# Substitutions in a minibinder against a tetratricopeptide repeat protein

The target was a tetratricopeptide repeat protein from bdelloid rotifers, possibly a single domain of it.

Target sequence: MEQYRHALAIELKAPYPNQQKIATRYMNMGDLLRQLGRFDEARKSVKTALKIELDILPPTHPDLAKTHGHLFDICHSMSDYPTALEHAKESFRIAQKSHAANHFRIATAHNNVAAALDKLERHKEALKEAEKAVEIGRHTYPLGHPEMRVLENSLNALRWKISQLVDNG

The binder was an 80-residue helical miniprotein that began as: SKSEKLKAKVKKIFDKLIEVLLEVDDEEEIAKRVTAISKEARKVAKKDKEAKKVYKKTLKIFRKYFLKNYGLVVEDEDLN

Modelled complex:
Amino acid sequence: MEQYRHALAIELKAPYPNQQKIATRYMNMGDLLRQLGRFDEARKSVKTALKIELDILPPTHPDLAKTHGHLFDICHSMSDYPTALEHAKESFRIAQKSHAANHFRIATAHNNVAAALDKLERHKEALKEAEKAVEIGRHTYPLGHPEMRVLENSLNALRWKISQLVDNG
Amino acid sequence: SKSEKLKAKVKKIFDKLIEVLLEVDDEEEIAKRVTAISKEARKVAKKDKEAKKVYKKTLKIFRKYFLKNYGLVVEDEDLN
């Protein structure tokens, strides 16, 4: 009871709205730094955003899944595929607990897991994750949506790669 | 070399935009500072063909970013 009243009082005070804006700025700056190729700085910026978010958001908040998605992008760009996989899985776990409003994020999370697994040479696991991404995407995106093509292209590329591995032994 | 120094100066001017994103909340103030910083970088970039390439590449990334995150159109006055 008292902790709930303290959390509500903190939530109604100015620091929470200001802290959420600060976290968003760090996350956006991290994406910009990643696009500029400044990956170490990007990672530090998004990790700062995550730290702030963990202090002020419930653990199933969709923004946490989004922030882990940014960390996936950065780690994947740095070829740190084990760390990228962990962030993609964390994004998936959070998105899965966020209800139907986050269906596209679940599809994105599966596709990111697939991408990291593929880079780690875990191709059959990657295929299963890419298939899940496409299945969810078909329930989420309208026909012809550009994001749906991204998911299908990822799946088709994995199917081709696996067929080549079976043929070559 | 002169070209290397001018390229570095363009990048350093654009670094000011990162500071704006950390310090400023007001979208009108952000737009004002982005315009001023881009204009400053453009003046330096005019002096060298390679600095122009750095300016155009960097501005393209910032233009996408500001449009996506703030709905702000950063105008690019043609250098040619």

The site was mostly helical. Target Met29, Leu32, Leu33 and Leu36 formed a hydrophobic patch, bordered by Arg25, Tyr26, Asn28, Gln35 and the loop residue Arg38.

From the binder's first helix, Ile18 and Leu22 rested on Met29, while Asp15 formed a salt bridge with Arg38. Asp25, in the following loop, paired with target Arg25. From the third helix, Ile61, Phe62, Tyr65 and Asn69 together covered target Asn28, Leu32, Gln35 and Leu36.

All structures and binding outcomes described here were computed rather than measured. Each variant was built from, and compared with, the best design so far, called the parent.

## L22M, V24Y and I61S

With L22M, V24Y and I61S introduced, predicted affinity fell. In the parent, Leu22 lay against target Tyr26 and Met29, Ile61 met Gln35 and Leu36, and Val24 only grazed Arg25. The variant could not be placed reliably on the target. A small, polar serine would plausibly cover Leu36 poorly, though the three effects were not separated.

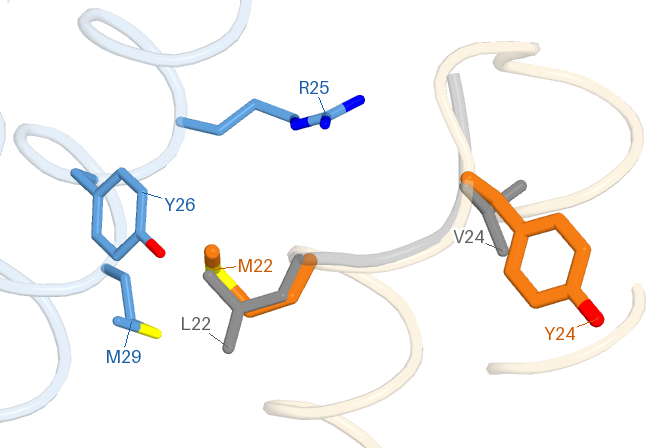
L22M and V24Y overlaid on the parent's pose, with old side chains gray, new ones orange, and target Arg25, Tyr26 and Met29 blue. Throughout, dashed lines are the polar contacts of just the one model drawn; the text follows the consensus of the predictions, so the two can differ.

## L21M and V24I

For L21M and V24I, the computed binding verdict was neutral, and the parent was kept. Binder Leu21 had made a backbone hydrogen bond to target Arg25. Met21 instead leaned on Met29 and Leu32, while Ile24 now made a backbone bond to Arg25. These conservative substitutions seemed to redistribute contacts without net benefit.

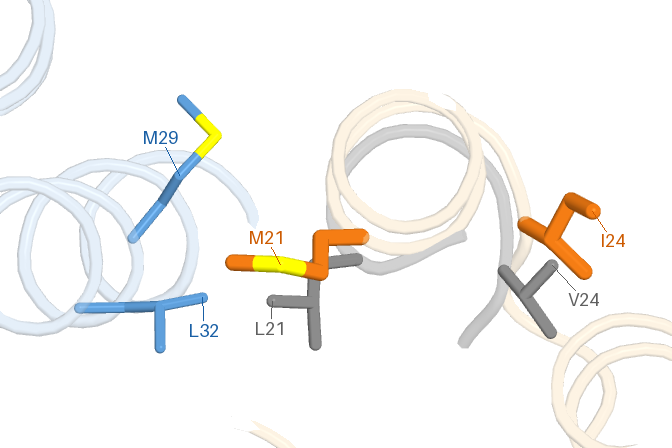
L21M and V24I with target Met29 and Leu32.

## I18N and L21I

The pair I18N and L21I was predicted to be affinity-reducing. The parent's Ile18 had touched target Met29 and its Leu21 had bonded to Arg25, but the variant gave no trustworthy binding geometry. Asparagine is costly to bury without hydrogen-bonding partners, which made it a likely contributor.

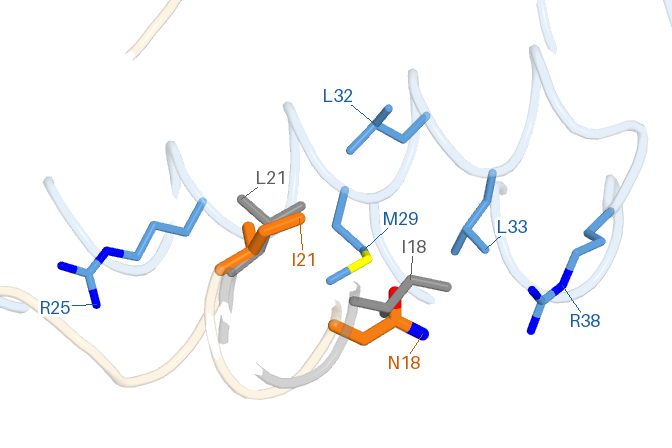
I18N and L21I with target Arg25, Met29, Leu32, Leu33 and Arg38.

## L22V and D25A

Upon L22V and D25A, the complex was predicted to form about as readily, so neither was adopted. Binder Val22 lost target Tyr26 and only brushed Met29, and Ala25 gave up the salt bridge to Arg25. Those contacts apparently contributed little, as is common for exposed salt bridges that compete with water.

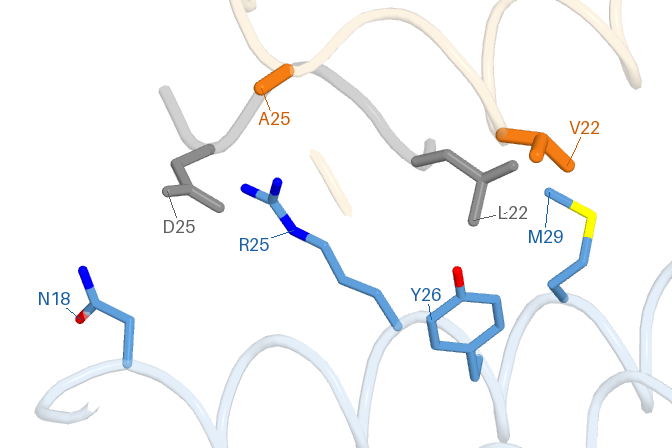
L22V and D25A with target Asn18, Arg25, Tyr26 and Met29.

## I18A and K68R

The I18A and K68R variant was modelled as an impaired binder. Its Ala18 lost target Met29 and made only glancing contact with Leu33, Leu36 and Arg38. Binder Arg68 skimmed Asn28, where lysine had had no steady partner, and Asp15 gained packing against Arg38. Neither addition appeared to compensate for the missing hydrophobic bulk at position 18.

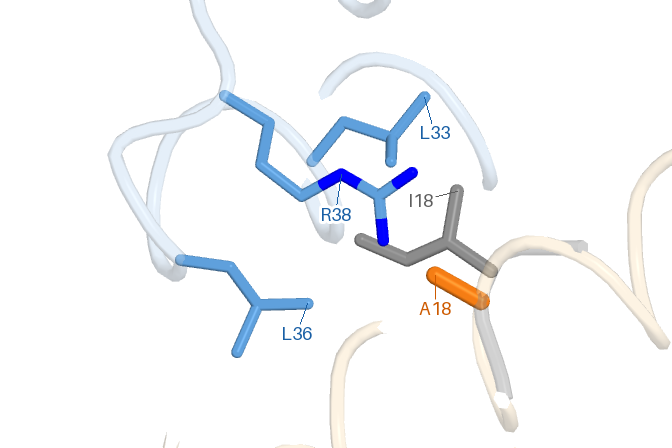
I18A with target Leu33, Leu36 and Arg38, the parent overlaid on the variant's pose.

## L22I and D25R

Carrying L22I and D25R, the modelled complex appeared about as stable as the parent's, and the starting design stayed. Neither new residue held a lasting contact, so the packing of binder Leu22 and the salt bridge of Asp25 again looked dispensable in this background.

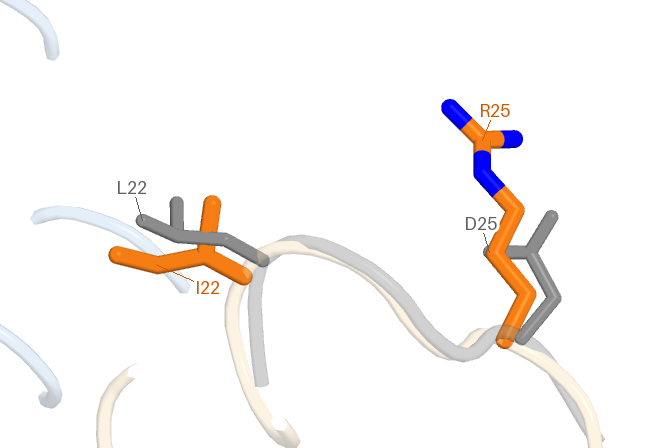
L22I and D25R, the parent overlaid on the variant's pose, with no target residue near enough to draw.

## D25E and Y65F

With D25E and Y65F introduced, predicted affinity rose, and this variant became the parent. Binder Phe65 lay on target Asn28 and Leu32, as tyrosine had. Glu25 exchanged the Arg25 salt bridge for a position near target Glu11, a like charge. These contacts did not explain the gain, although shedding a hydroxyl may have made the ring easier to bury.

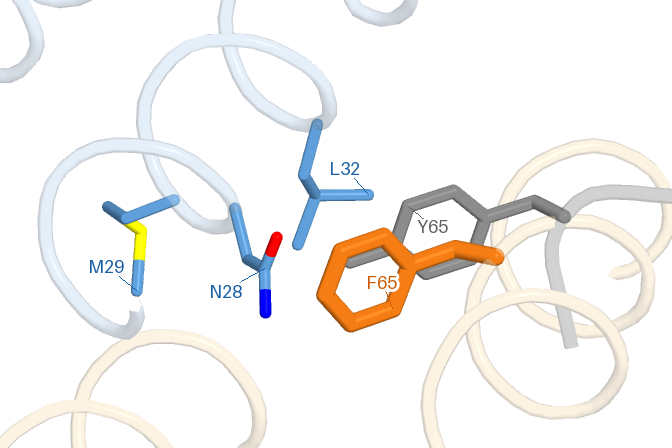
Y65F with target Asn28, Met29 and Leu32.

## D15N, L22F and F65I

For D15N, L22F and F65I, the predicted verdict was unfavorable. Binder Asn15 made a hydrogen bond to target Arg38 in place of a salt bridge, and Ile65 held Leu32 but lost Asn28. Phe22 kept Met29, traded target Tyr4 for Tyr26 and added a backbone bond to Arg25. Losing the charge at 15 or the ring at 65 may have outweighed that addition.

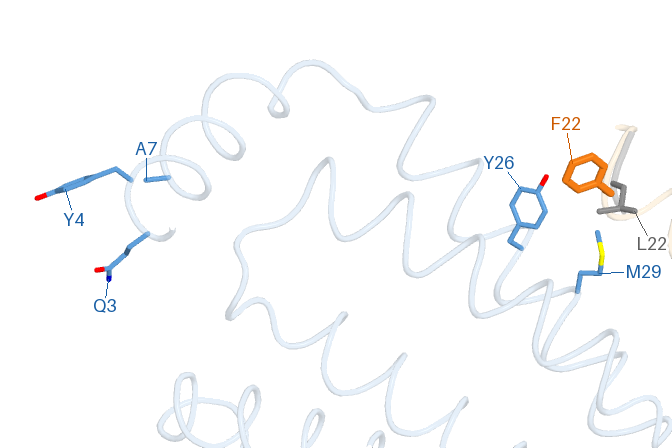
L22F with target Gln3, Tyr4, Ala7, Tyr26 and Met29.

## D26W, T58V and F65M

Together, D26W, T58V and F65M were computed to be strongly affinity-reducing. No dependable bound arrangement emerged. In the parent, Asp26 had no regular partner and Thr58 scarcely reached target Leu36, whereas Phe65 covered Asn28 and Leu32. Replacing its rigid ring with a flexible chain was a plausible cause, though the other substitutions could have disturbed the binder itself.

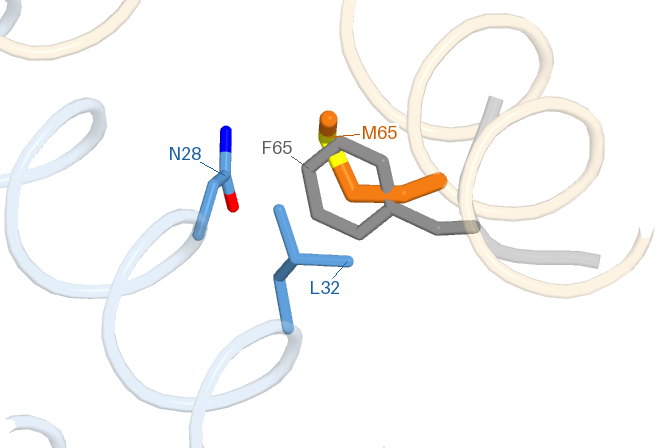
F65M with target Asn28 and Leu32.

## F65L and K68I

Upon F65L and K68I, the complex was expected to form less readily. Binder Leu65 retained target Asn28 but lost Leu32, while position 68 made no steady contact before or after. This pointed more directly to position 65, where an aromatic ring seemed to span both target residues better than an aliphatic chain.

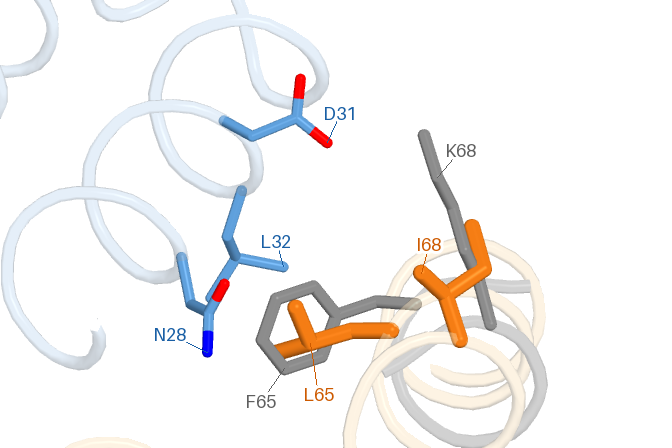
F65L and K68I with target Asn28, Asp31 and Leu32.

## L21M, E25Q and I61H

The variant with L21M, E25Q and I61H was predicted to be a poorer binder. Its placement was too uncertain to read contacts from. Methionine had been tolerated at binder position 21 earlier, and glutamine should have eased repulsion from target Glu11. Suspicion therefore fell on the polar His61, which replaced an isoleucine seated on Gln35 and Leu36.

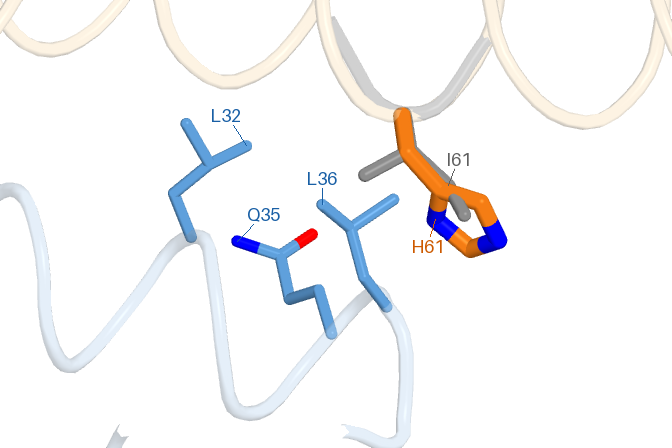
I61H overlaid on the parent's pose, with target Leu32, Gln35 and Leu36.

## I18G and E25M

Carrying I18G and E25M, the computed complex appeared far less stable than the parent's. It had no well-defined geometry. Binder Ile18 had covered target Met29 and Leu32, while Glu25 had sat near Glu11. Glycine removes the side chain and also destabilizes helices, so I18G was the likelier cause.

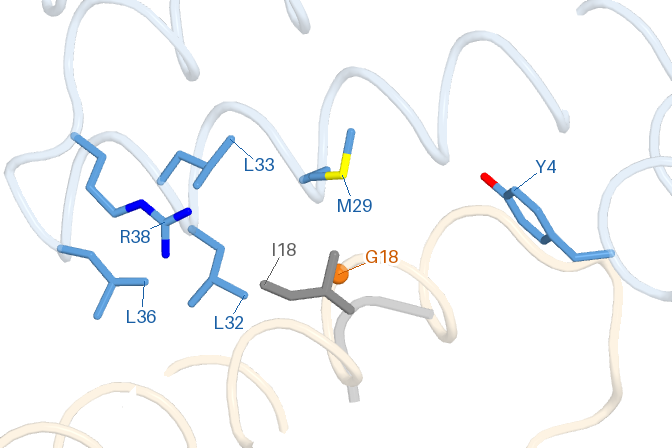
I18G with target Tyr4, Met29, Leu32, Leu33, Leu36 and Arg38.

## E25R, I61V and F62L

With E25R, I61V and F62L introduced, modelled affinity dropped. Binder Val61 preserved the contacts with target Gln35 and Leu36, but Leu62 kept only Leu32, where phenylalanine had also reached Leu36. The binder's new arginine lay against the target's own Arg25. Thinner hydrophobic coverage and charge repulsion could both have contributed.

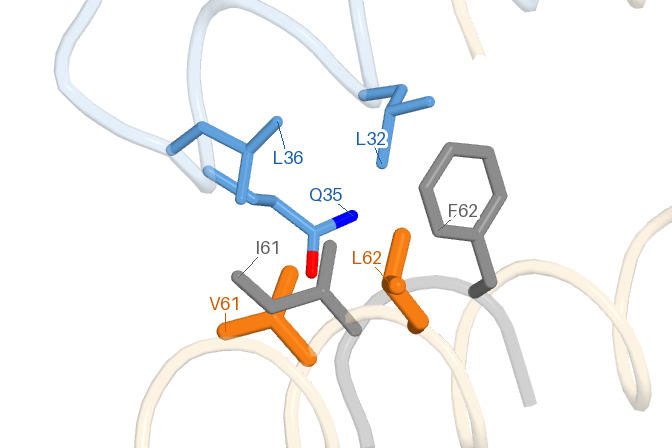
I61V and F62L with target Leu32, Gln35 and Leu36.

## E25I and I61S

For E25I and I61S, the computed verdict was strongly unfavorable. Although the binder shed its negative charge near target Glu11, it could not be positioned with confidence. This had happened whenever a polar residue replaced Ile61, suggesting that target Gln35 and Leu36 needed a nonpolar partner there.

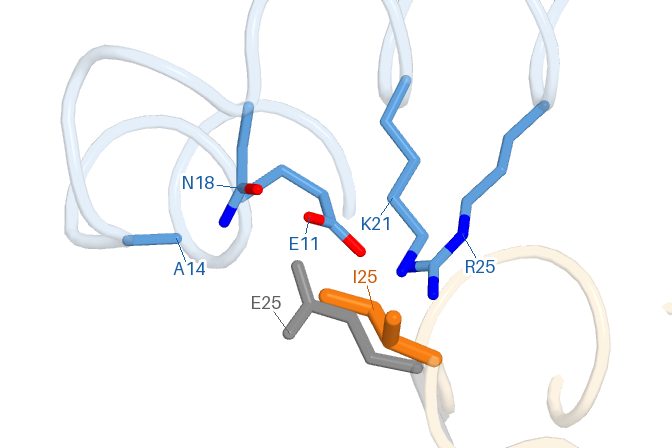
E25I overlaid on the parent's pose, with target Glu11, Ala14, Asn18, Lys21 and Arg25.

## I18L and E23N

The pair I18L and E23N was predicted to be affinity-enhancing, and both were carried forward. Binder Leu18 contacted target Met29 and Leu33, where isoleucine had met Met29 and Leu32. Nearby, Leu22 gained a backbone bond to Arg25, and Leu21 lost Met29. Position 23 had no consistent contact either way. Leucine's shape may have suited the patch better, although removing the glutamate's charge could also have mattered.

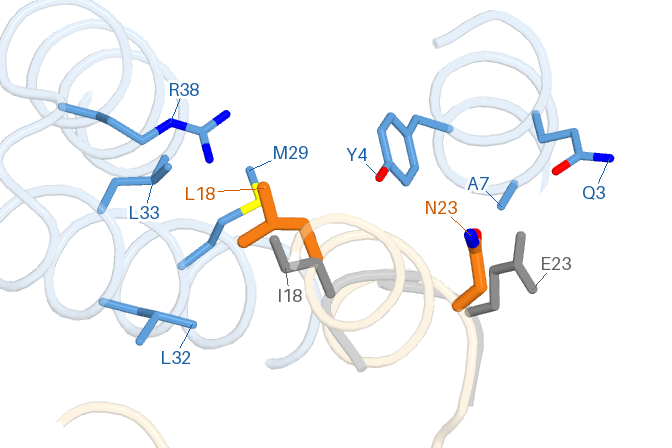
I18L and E23N with target residues including Tyr4, Met29, Leu32 and Leu33.

## L22Y, K39A and F66I

Upon L22Y, K39A and F66I, the complex was predicted to form more readily, making this variant the parent. Binder Tyr22 no longer packed against target Arg25 but kept the backbone bond to it, stayed on Tyr26 and Met29, and added a hydrogen bond to Ser45. Binder Leu21 and Phe65 also picked up Met29, and Asn69 formed a hydrogen bond to Asn28.

Positions 39 and 66 had no steady target contact before or after. Tyrosine, with a ring for packing and a hydroxyl for bonding, was thus the likeliest contributor, though it was not tested alone.

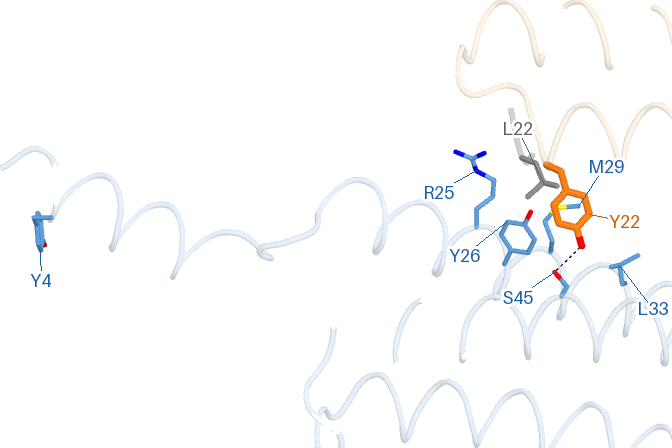
L22Y with target Tyr4, Arg25, Tyr26, Met29, Leu33 and Ser45.

## L21I and Y22K

The L21I and Y22K variant was modelled as a severely impaired binder. Its Ile21 still met target Met29. Lys22 also kept Met29, but lost Tyr26 and the hydrogen bonds to Arg25 and Ser45. Since smaller nonpolar residues had been tolerated here earlier, placing a charge against the hydrophobic patch probably added to the cost.

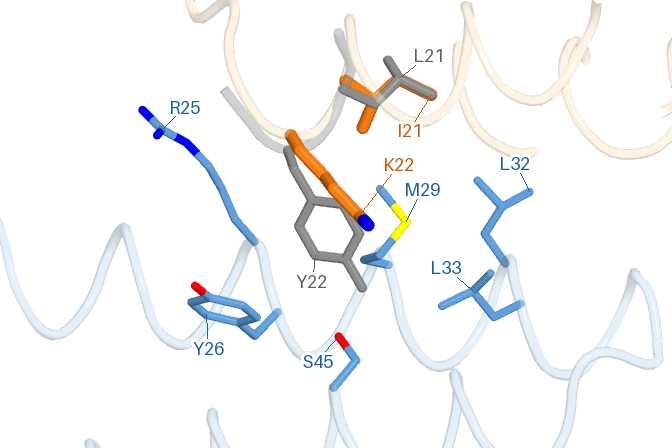
Y22K and L21I with target Arg25, Tyr26, Met29, Leu32, Leu33 and Ser45.

## The final design and what the target favors

The best design carried I18L, L22Y, E23N, D25E, K39A, Y65F and F66I. It was predicted to bind far better than the starting design, with a confidently modelled interface.

Final sequence: SKSEKLKAKVKKIFDKLLEVLYNVEDEEEIAKRVTAISAEARKVAKKDKEAKKVYKKTLKIFRKFILKNYGLVVEDEDLN

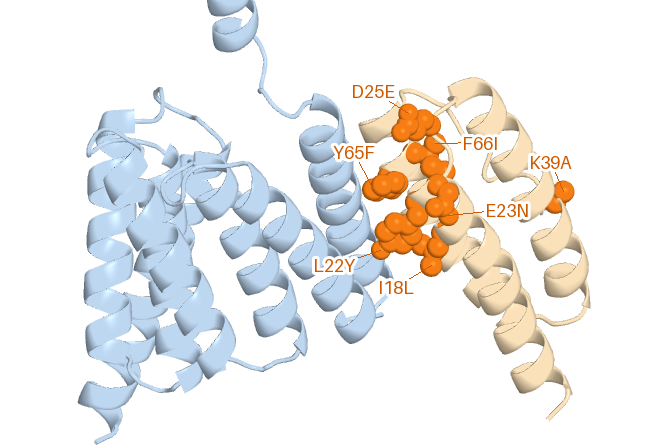
The final complex, with the target pale blue, the binder pale orange and side chains that differ from the start as orange spheres.

The predictions favored broad nonpolar coverage of target Met29, Leu32, Leu33 and Leu36 from two binder helices. On the first, this meant leucines at 18 and 21 and a tyrosine at 22 that also reached target Ser45. On the third, it meant a branched hydrophobic residue at 61 and phenylalanines at 62 and 65.

Polar contacts lined the edge. Binder Asp15 paired with target Arg38, Asn69 bonded to Asn28, and in the final model Glu25 formed salt bridges with target Lys21 and Arg25, although position 25 had tolerated losing its negative charge earlier.

Because substitutions always came in groups, each preference remained an inference. The predictions argued against small or polar residues at binder position 18, polar residues at 61, lysine at 22, and giving up the aromatic ring at 65 or, less certainly, at 62.